Side-chain substitutions in a nanobody against H/ACA ribonucleoprotein complex subunit 2

The target is subunit 2 of the eukaryotic H/ACA ribonucleoprotein complex, which converts uridines in RNA to pseudouridine. The site combines acidic helical surfaces with loops at both ends of the chain. Every structure and outcome described here comes from computation, and none has been measured.

Target sequence: MRYSNDTDCNSKIFPLAEKELQNKLIEFVQQAQQNGFVKKGANEATKALNRGKADIVIIAADTKPIEIVLHLPILCEDKNVPYVFVGSKAALGRACGVSRDVIAVAIINDKGKSAPSVETMKDEIEKLLF

Starting nanobody: QVQLVETGGGLVQTGGSLRLSCKASGRTSNIKRMGWFRQAPGKERDFVAKIRVGDGRTTYADSVKGRFTISRDNASNMVYLLMNNLKPEDTAVYYCAAAAFVRSGNVPYLLKIYWGQGTQVTVSS

Predicted complex (target, then binder):
């Protein structure tokens, strides 16, 4: 993601993953779900963040109204947790293995264990999160 | 309000080193991240490196990984970029940046990016 003197990073939906990263994120969520490291929903993500359990938060940019997820970037910044928007709540739901839309997920750590490849994904998201 | 001032730019030969410094002033307790971007003539501003204020976690662009090191002095609100093994393609204006909350009282409501004025780095063949 390139930054200009114009205010791209002040959007309500920031950072938004480009297509290639979005595909990596969806695959990552599928793998994390299979290994039991996903909490689904904005309330569950909030709880995971407050409990110090969240490693990554992924938010759907097509959430309507978007205001119901906008506390998550703020909380993530306060908790030093990387976060990123993806374009589709439907895609996020499918990655979680459910038939409904999912507007946010938290990738959690549990009993000292983390999701596979979580540190690599944190590094990629951190490059977007200035 | 956060104000950022860069120093340490200059002319250096290929293979050389420079250390850039950035001093943050103003409402520095609201800062969550500090870092460096660079802009070559005719190009967009590109990410170089950043450091998270809360835990010191660093992130680097692939093009500089292994050659550049970002560090921060918490007490002085200084951020440094040590640039080793410099190449002509590193030639750019380097900007210090800080991501900081805009708050109403103690309630954060927006993360904004503040920019320094930039310092020129020129790497000659």
């Amino acid at each position: 993601m390139r930054y200009s003197n114009d205010t791209d990073c002040n959007s309500k939906i920031f950072p938004l993953a480009e297509k290639e990263l979005q595909n990596k994120l969806i695959e990552f969520v599928q793998q994390a779900q299979q290994n039991g490291f996903v909490k689904k929903g904005a309330n569950e993500a909030t709880k995971a963040l407050n409990r110090g359990k969240a490693d990554i938060v992924i938010i759907a940019a097509d959430t309507k109204p978007i205001e119901i997820v906008l506390h998550l970037p703020i909380l993530c910044e306060d908790k030093n947790v990387p976060y990123v928007f993806v374009g589709s709540k439907a895609a996020l739901g499918r990655a979680c293995g459910v038939s409904r839309d999912v507007i946010a997920v938290a990738i959690i750590n549990d009993k000292g264990k983390s999701a596979p490849s979580v540190e690599t994904m944190k590094d990629e998201i951190e490059k977007l999160l200035f | 309000q956060v104000q950022l001032v860069e120093t340490g730019g200059g002319l250096v030969q290929t293979g050389g080193s420079l250390r850039l410094s950035c001093k943050a002033s103003g409402r520095t307790s609201n800062i969550k991240r500090m870092g460096w971007f660079r802009q070559a003539p005719g190009k967009e501003r590109d990410f170089v490196a950043k450091i998270r204020v809360g835990d010191g976690r660093t992130t680097y662009a692939d093009s500089v990984k292994g050659r550049f090191t970002i560090s921060r002095d918490n007490a002085s609100n200084m951020v440094y970029l040590l640039m080793n093994n410099l190449k002509p393609e590193d030639t750019a204006v380097y900007y210090c940046a800080a991501a900081a909350f805009v708050r109403s009282g103690n309630v954060p409501y927006l993360l904004k990016i503040y920019w320094g004025q930039g310092t020129q780095v020129t790497v000659s063949s």

Residues are numbered sequentially along each chain, without an antibody numbering scheme. Each design is built from and compared with the template, meaning the best design so far.

K50W/F101T gives a predicted gain over the starting nanobody. In CDR2, Lys50 forms a salt bridge with target Glu126 and hydrogen bonds to the target backbone; tryptophan gives these up and lies against target Leu129 and Phe130. In CDR3, threonine loses the contacts of Phe101 with target Ile74 and Glu77. An aromatic ring may suit the target's hydrophobic C-terminus, though this pair cannot separate the two effects. Both substitutions enter the template.

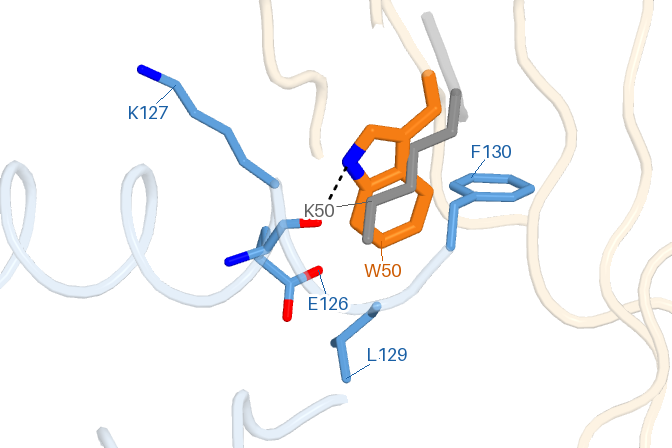
K50W near target Glu126, Leu129 and Phe130, with the old side chain gray, the new one orange and target residues blue. Each close-up shows one of several predicted models, with close polar atoms joined by dashes; the text follows the consensus of the predictions, so the two can differ.

A97E/I113N, both in CDR3, scores far below the template. Beforehand, Ile113 rests against target Tyr3 and Ala97 has no steady partner; afterward, the nanobody cannot be placed reliably. Charged or polar groups may be poorly accommodated beside the target's aromatic residues.

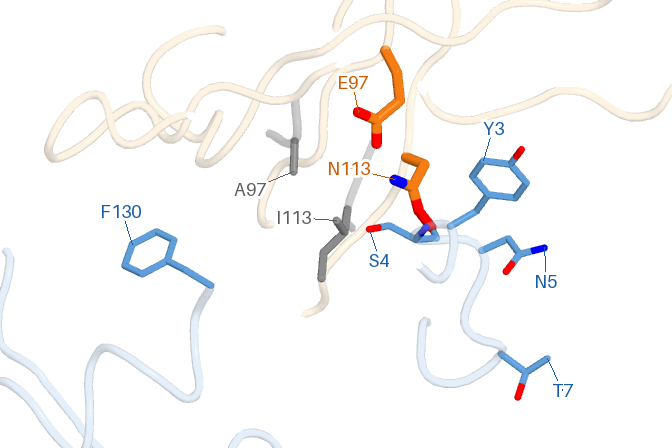
A97E and I113N near target Tyr3 and Phe130.

T58S/Y109E is predicted to be harmful. Tyr109 in CDR3 lies against target Pro73, Ile74 and Glu77 and hydrogen-bonds to Glu77 and Tyr83, whereas glutamate only grazes Ile74. In CDR2, serine loses just a marginal contact with target Asp123, so the missing tyrosine is the likelier cause.

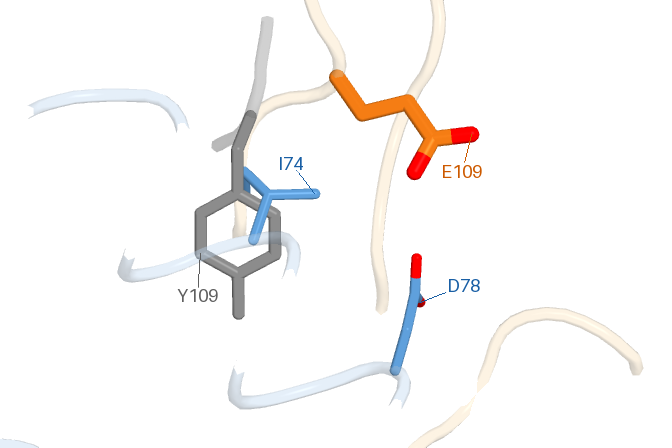
Y109E near target Ile74 and Asp78, with the old binder laid onto the new pose.

T59D/Y109H brings a large predicted loss. Thr59 in CDR2 sits against target Asp123, Glu126 and Lys127, where aspartate could be repelled by the two acids. Histidine may also fail to reproduce the hydrogen bonds of Tyr109. The modelled complex is too uncertain to test either idea.

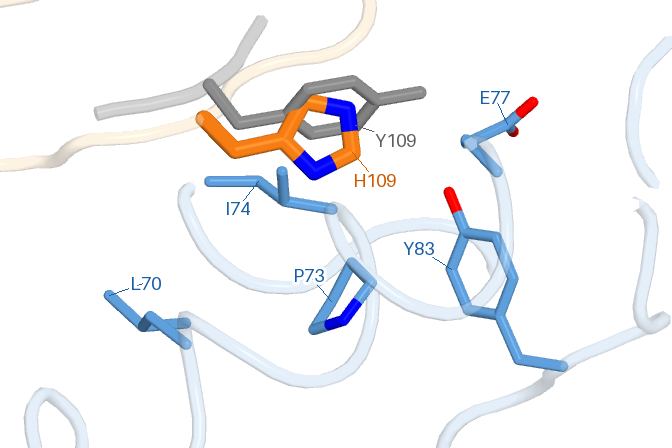
Y109H near target Pro73, Ile74, Glu77 and Tyr83.

R33K/L110T scores below the template. Arg33 in CDR1 pairs with target Glu77 and touches Leu129, while lysine pairs with target Glu126 instead. In CDR3, threonine drops the contact of Leu110 with target Asn10. Keeping the charge at position 33 does not keep its partner, so arginine's reach and shape may matter.

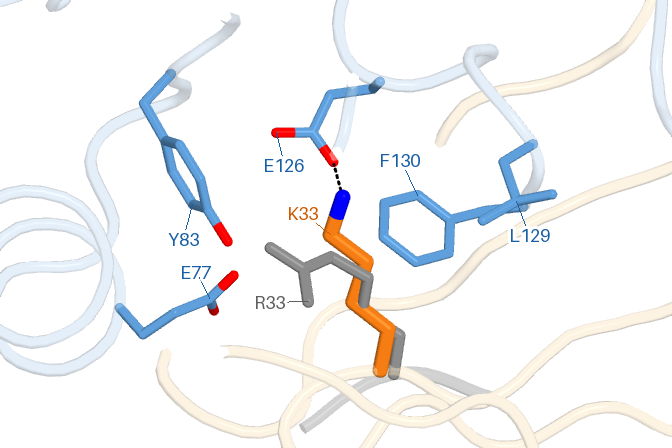
R33K near target Glu77, Glu126 and Leu129.

R52D/R57L is predicted to be very harmful. These CDR2 arginines form salt bridges, Arg52 with target Glu77 and Glu126, and Arg57 with target Glu119 and Asp123. No dependable pose emerges without them, plausibly because two positive charges vanish and a negative one arrives opposite an acidic surface.

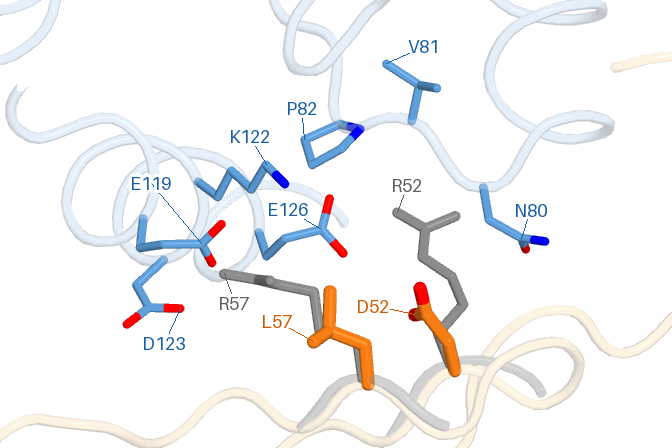
R52D and R57L near target Glu119, Asp123 and Glu126, with the variant laid onto the earlier pose.

With Y109R/K112T, the predicted loss is large. Arg109 still touches target Ile74 and finds a salt bridge to Asp78, but lacks the tyrosine's hydrogen bonds. Further along CDR3, threonine removes the salt bridge between Lys112 and target Asp8. The new charge pair apparently cannot make up for these losses.

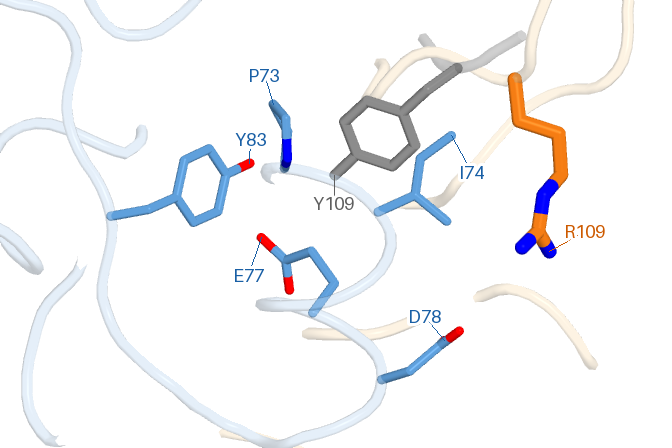
Y109R near target Ile74, Glu77, Asp78 and Tyr83.

R33L/D55Y scores far below the template. Leucine cannot replace the salt bridge from Arg33 to target Glu77, and tyrosine adds bulk in CDR2 where Asp55 meets target Asn80. Either could be responsible, and the new contacts cannot be modelled with confidence.

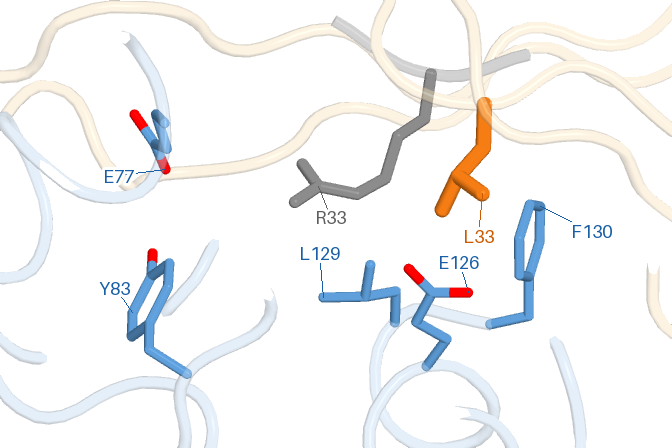
R33L near target Glu77, Leu129 and Phe130.

R57S/Y109K is predicted to be strongly harmful. Serine cannot form the salt bridges of Arg57, lysine lacks the ring and hydroxyl of Tyr109, and the resulting pose is unreliable. Acidic, basic and histidine replacements of Tyr109 all accompany losses, which suggests a preference for tyrosine, although each comes with a second substitution.

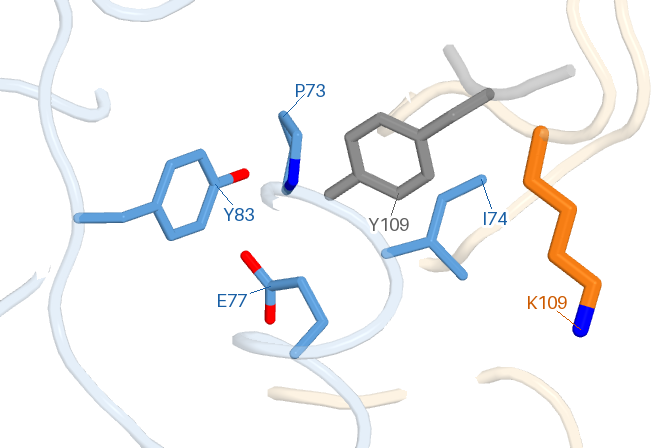
Y109K near target Pro73, Ile74, Glu77 and Tyr83.

W50N/R57K produces a large predicted loss. Asn50 keeps contact with target Phe130 but loses Leu129, and Lys57 merely brushes target Asp123 and Glu126 in place of the arginine's salt bridges. The nanobody shifts, and its Ile113 leaves target Tyr3. Reduced hydrophobic contact and weaker charge pairing may both contribute.

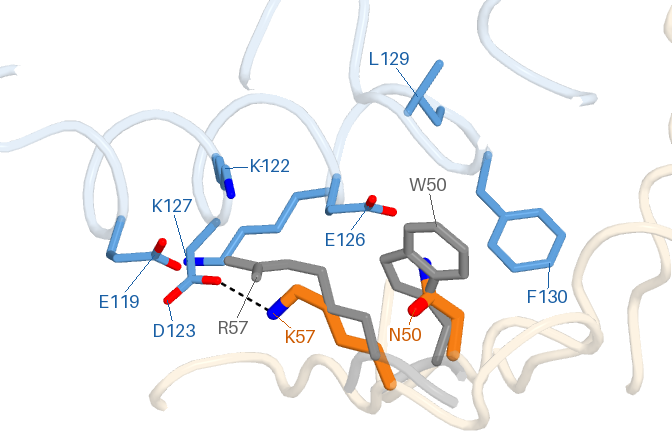
W50N and R57K near target Asp123, Glu126, Leu129 and Phe130.

L110H is predicted to be helpful. Leucine touches target Asn10, whereas histidine only just reaches target Lys12. Elsewhere, binder Leu111 gains contact with target Glu77, while binder Thr59 and Ile113 lose target Lys127 and Tyr3, respectively. These contacts do not clearly explain the gain. His110 joins Trp50 and Thr101 in the template.

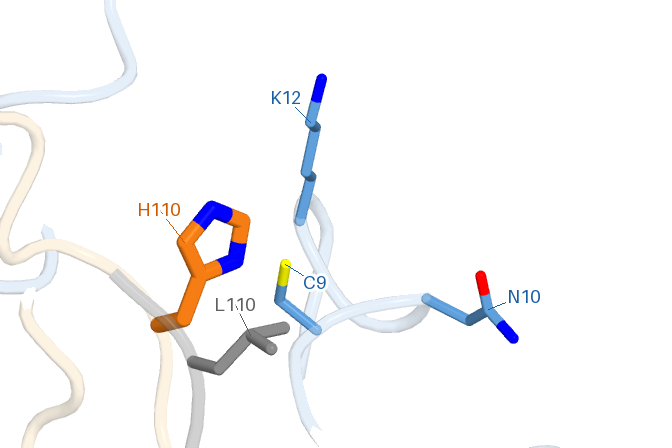
L110H near target Cys9, Asn10 and Lys12.

W50K, a return to the starting residue, scores below the new template. Lysine recovers its salt bridge and backbone hydrogen bond with target Glu126 and still touches Phe130, but loses the tryptophan's contact with Leu129. This design isolates position 50, and suggests that a broad hydrophobic surface is worth more here than a charge pair.

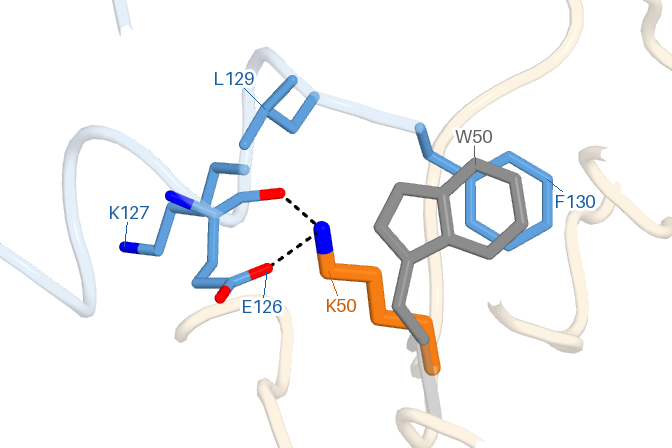
W50K near target Glu126, Leu129 and Phe130.

W50F/G54E yields a predicted gain. Phe50 keeps an aromatic ring against target Phe130 and trades Leu129 for Glu126. In CDR2, Glu54 hydrogen-bonds to target Asn80, which glycine hardly reaches. Binder Arg33 also gains contact with target Phe130 and the Leu129 backbone, while losing a salt bridge to Glu126. The smaller ring may let its neighbors settle differently, but either substitution could account for the result. Both are carried forward.

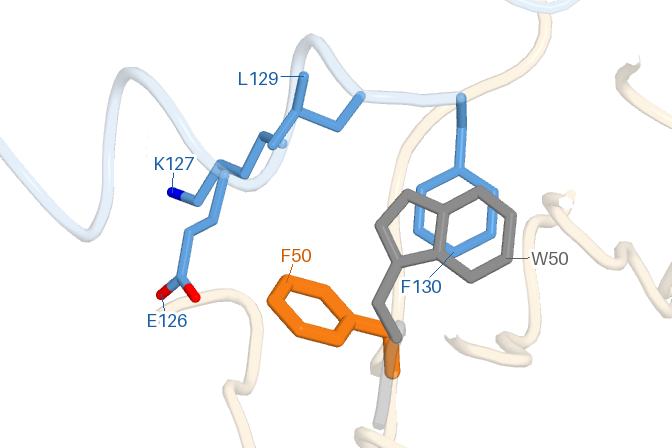
W50F near target Glu126, Lys127, Leu129 and Phe130.

K112E causes a large predicted loss. Lys112 forms a salt bridge with target Asp8, while glutamate only skims target Asn5. Binder Arg45, Phe47 and Tyr109 also lose contacts with the target's N-terminal segment. Reversing the charge probably repels Asp8 and loosens this whole edge of the interface.

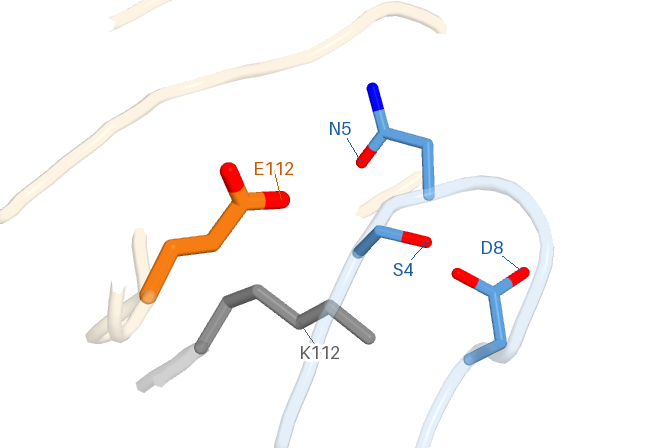
K112E near target Ser4, Asn5 and Asp8.

E54K/R57H scores above the template and replaces it. Lys54 stays against target Asn80 without the glutamate's hydrogen bond. Arg57 by now only grazes target Glu119, and histidine has similarly faint contact with target Asp123 and Glu126. No new bond explains the gain, though removing a negative charge near an acidic surface may help.

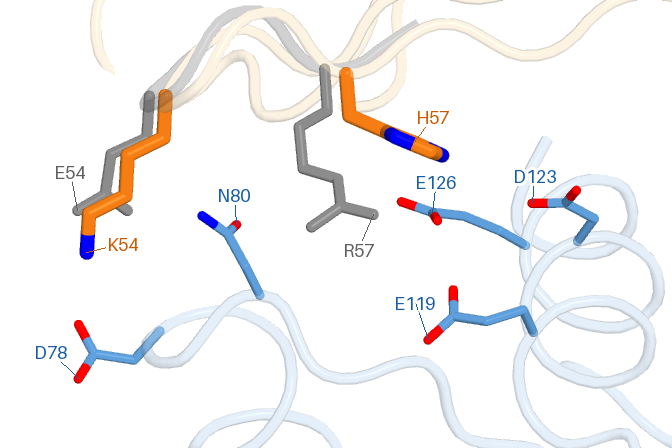
E54K and R57H near target Asn80, Glu119, Asp123 and Glu126.

The best design overall carries K50F/G54K/R57H/F101T/L110H. It scores far above the starting nanobody, and its interface is predicted with confidence.

Final sequence: QVQLVETGGGLVQTGGSLRLSCKASGRTSNIKRMGWFRQAPGKERDFVAFIRVKDGHTTYADSVKGRFTISRDNASNMVYLLMNNLKPEDTAVYYCAAAATVRSGNVPYHLKIYWGQGTQVTVSS

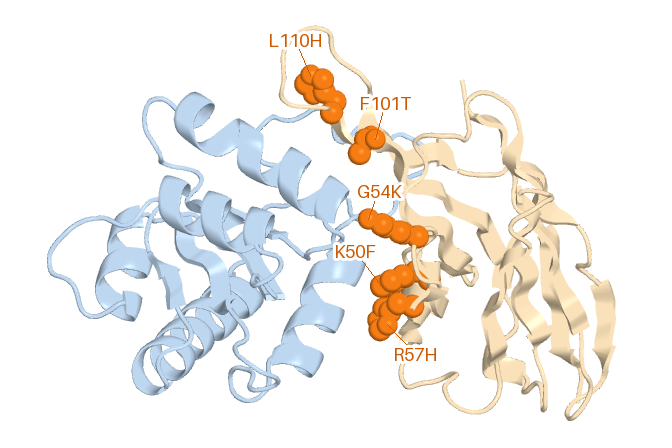
The final complex, with the target pale blue, the binder pale orange and the side chains that differ from the start as orange spheres.

The predictions favor a binder that surrounds target Tyr3 and Phe130 with nonpolar side chains. Framework Phe37, Phe47 and Trp115 supply these, along with Ala97, Ala99 and Ile113 in CDR3 and an aromatic residue at position 50. Around this core, they favor positive charges in particular places: binder Arg33 for target Glu77, Arg52 for target Glu126, and Lys112, which pairs with target Asp8 in earlier templates. Binder Tyr109 also appears worth keeping, although neither it nor Lys112 is among the final model's steady contacts. Binder positions 54, 57, 101 and 110 accept some change, with less clear chemical preferences.

The predictions argue most directly against glutamate at binder position 112 and lysine at position 50. Paired substitutions also caution against replacing the binder's Arg33 or Tyr109, placing acids at positions 52 or 59, and introducing polar side chains into the hydrophobic core of the interface.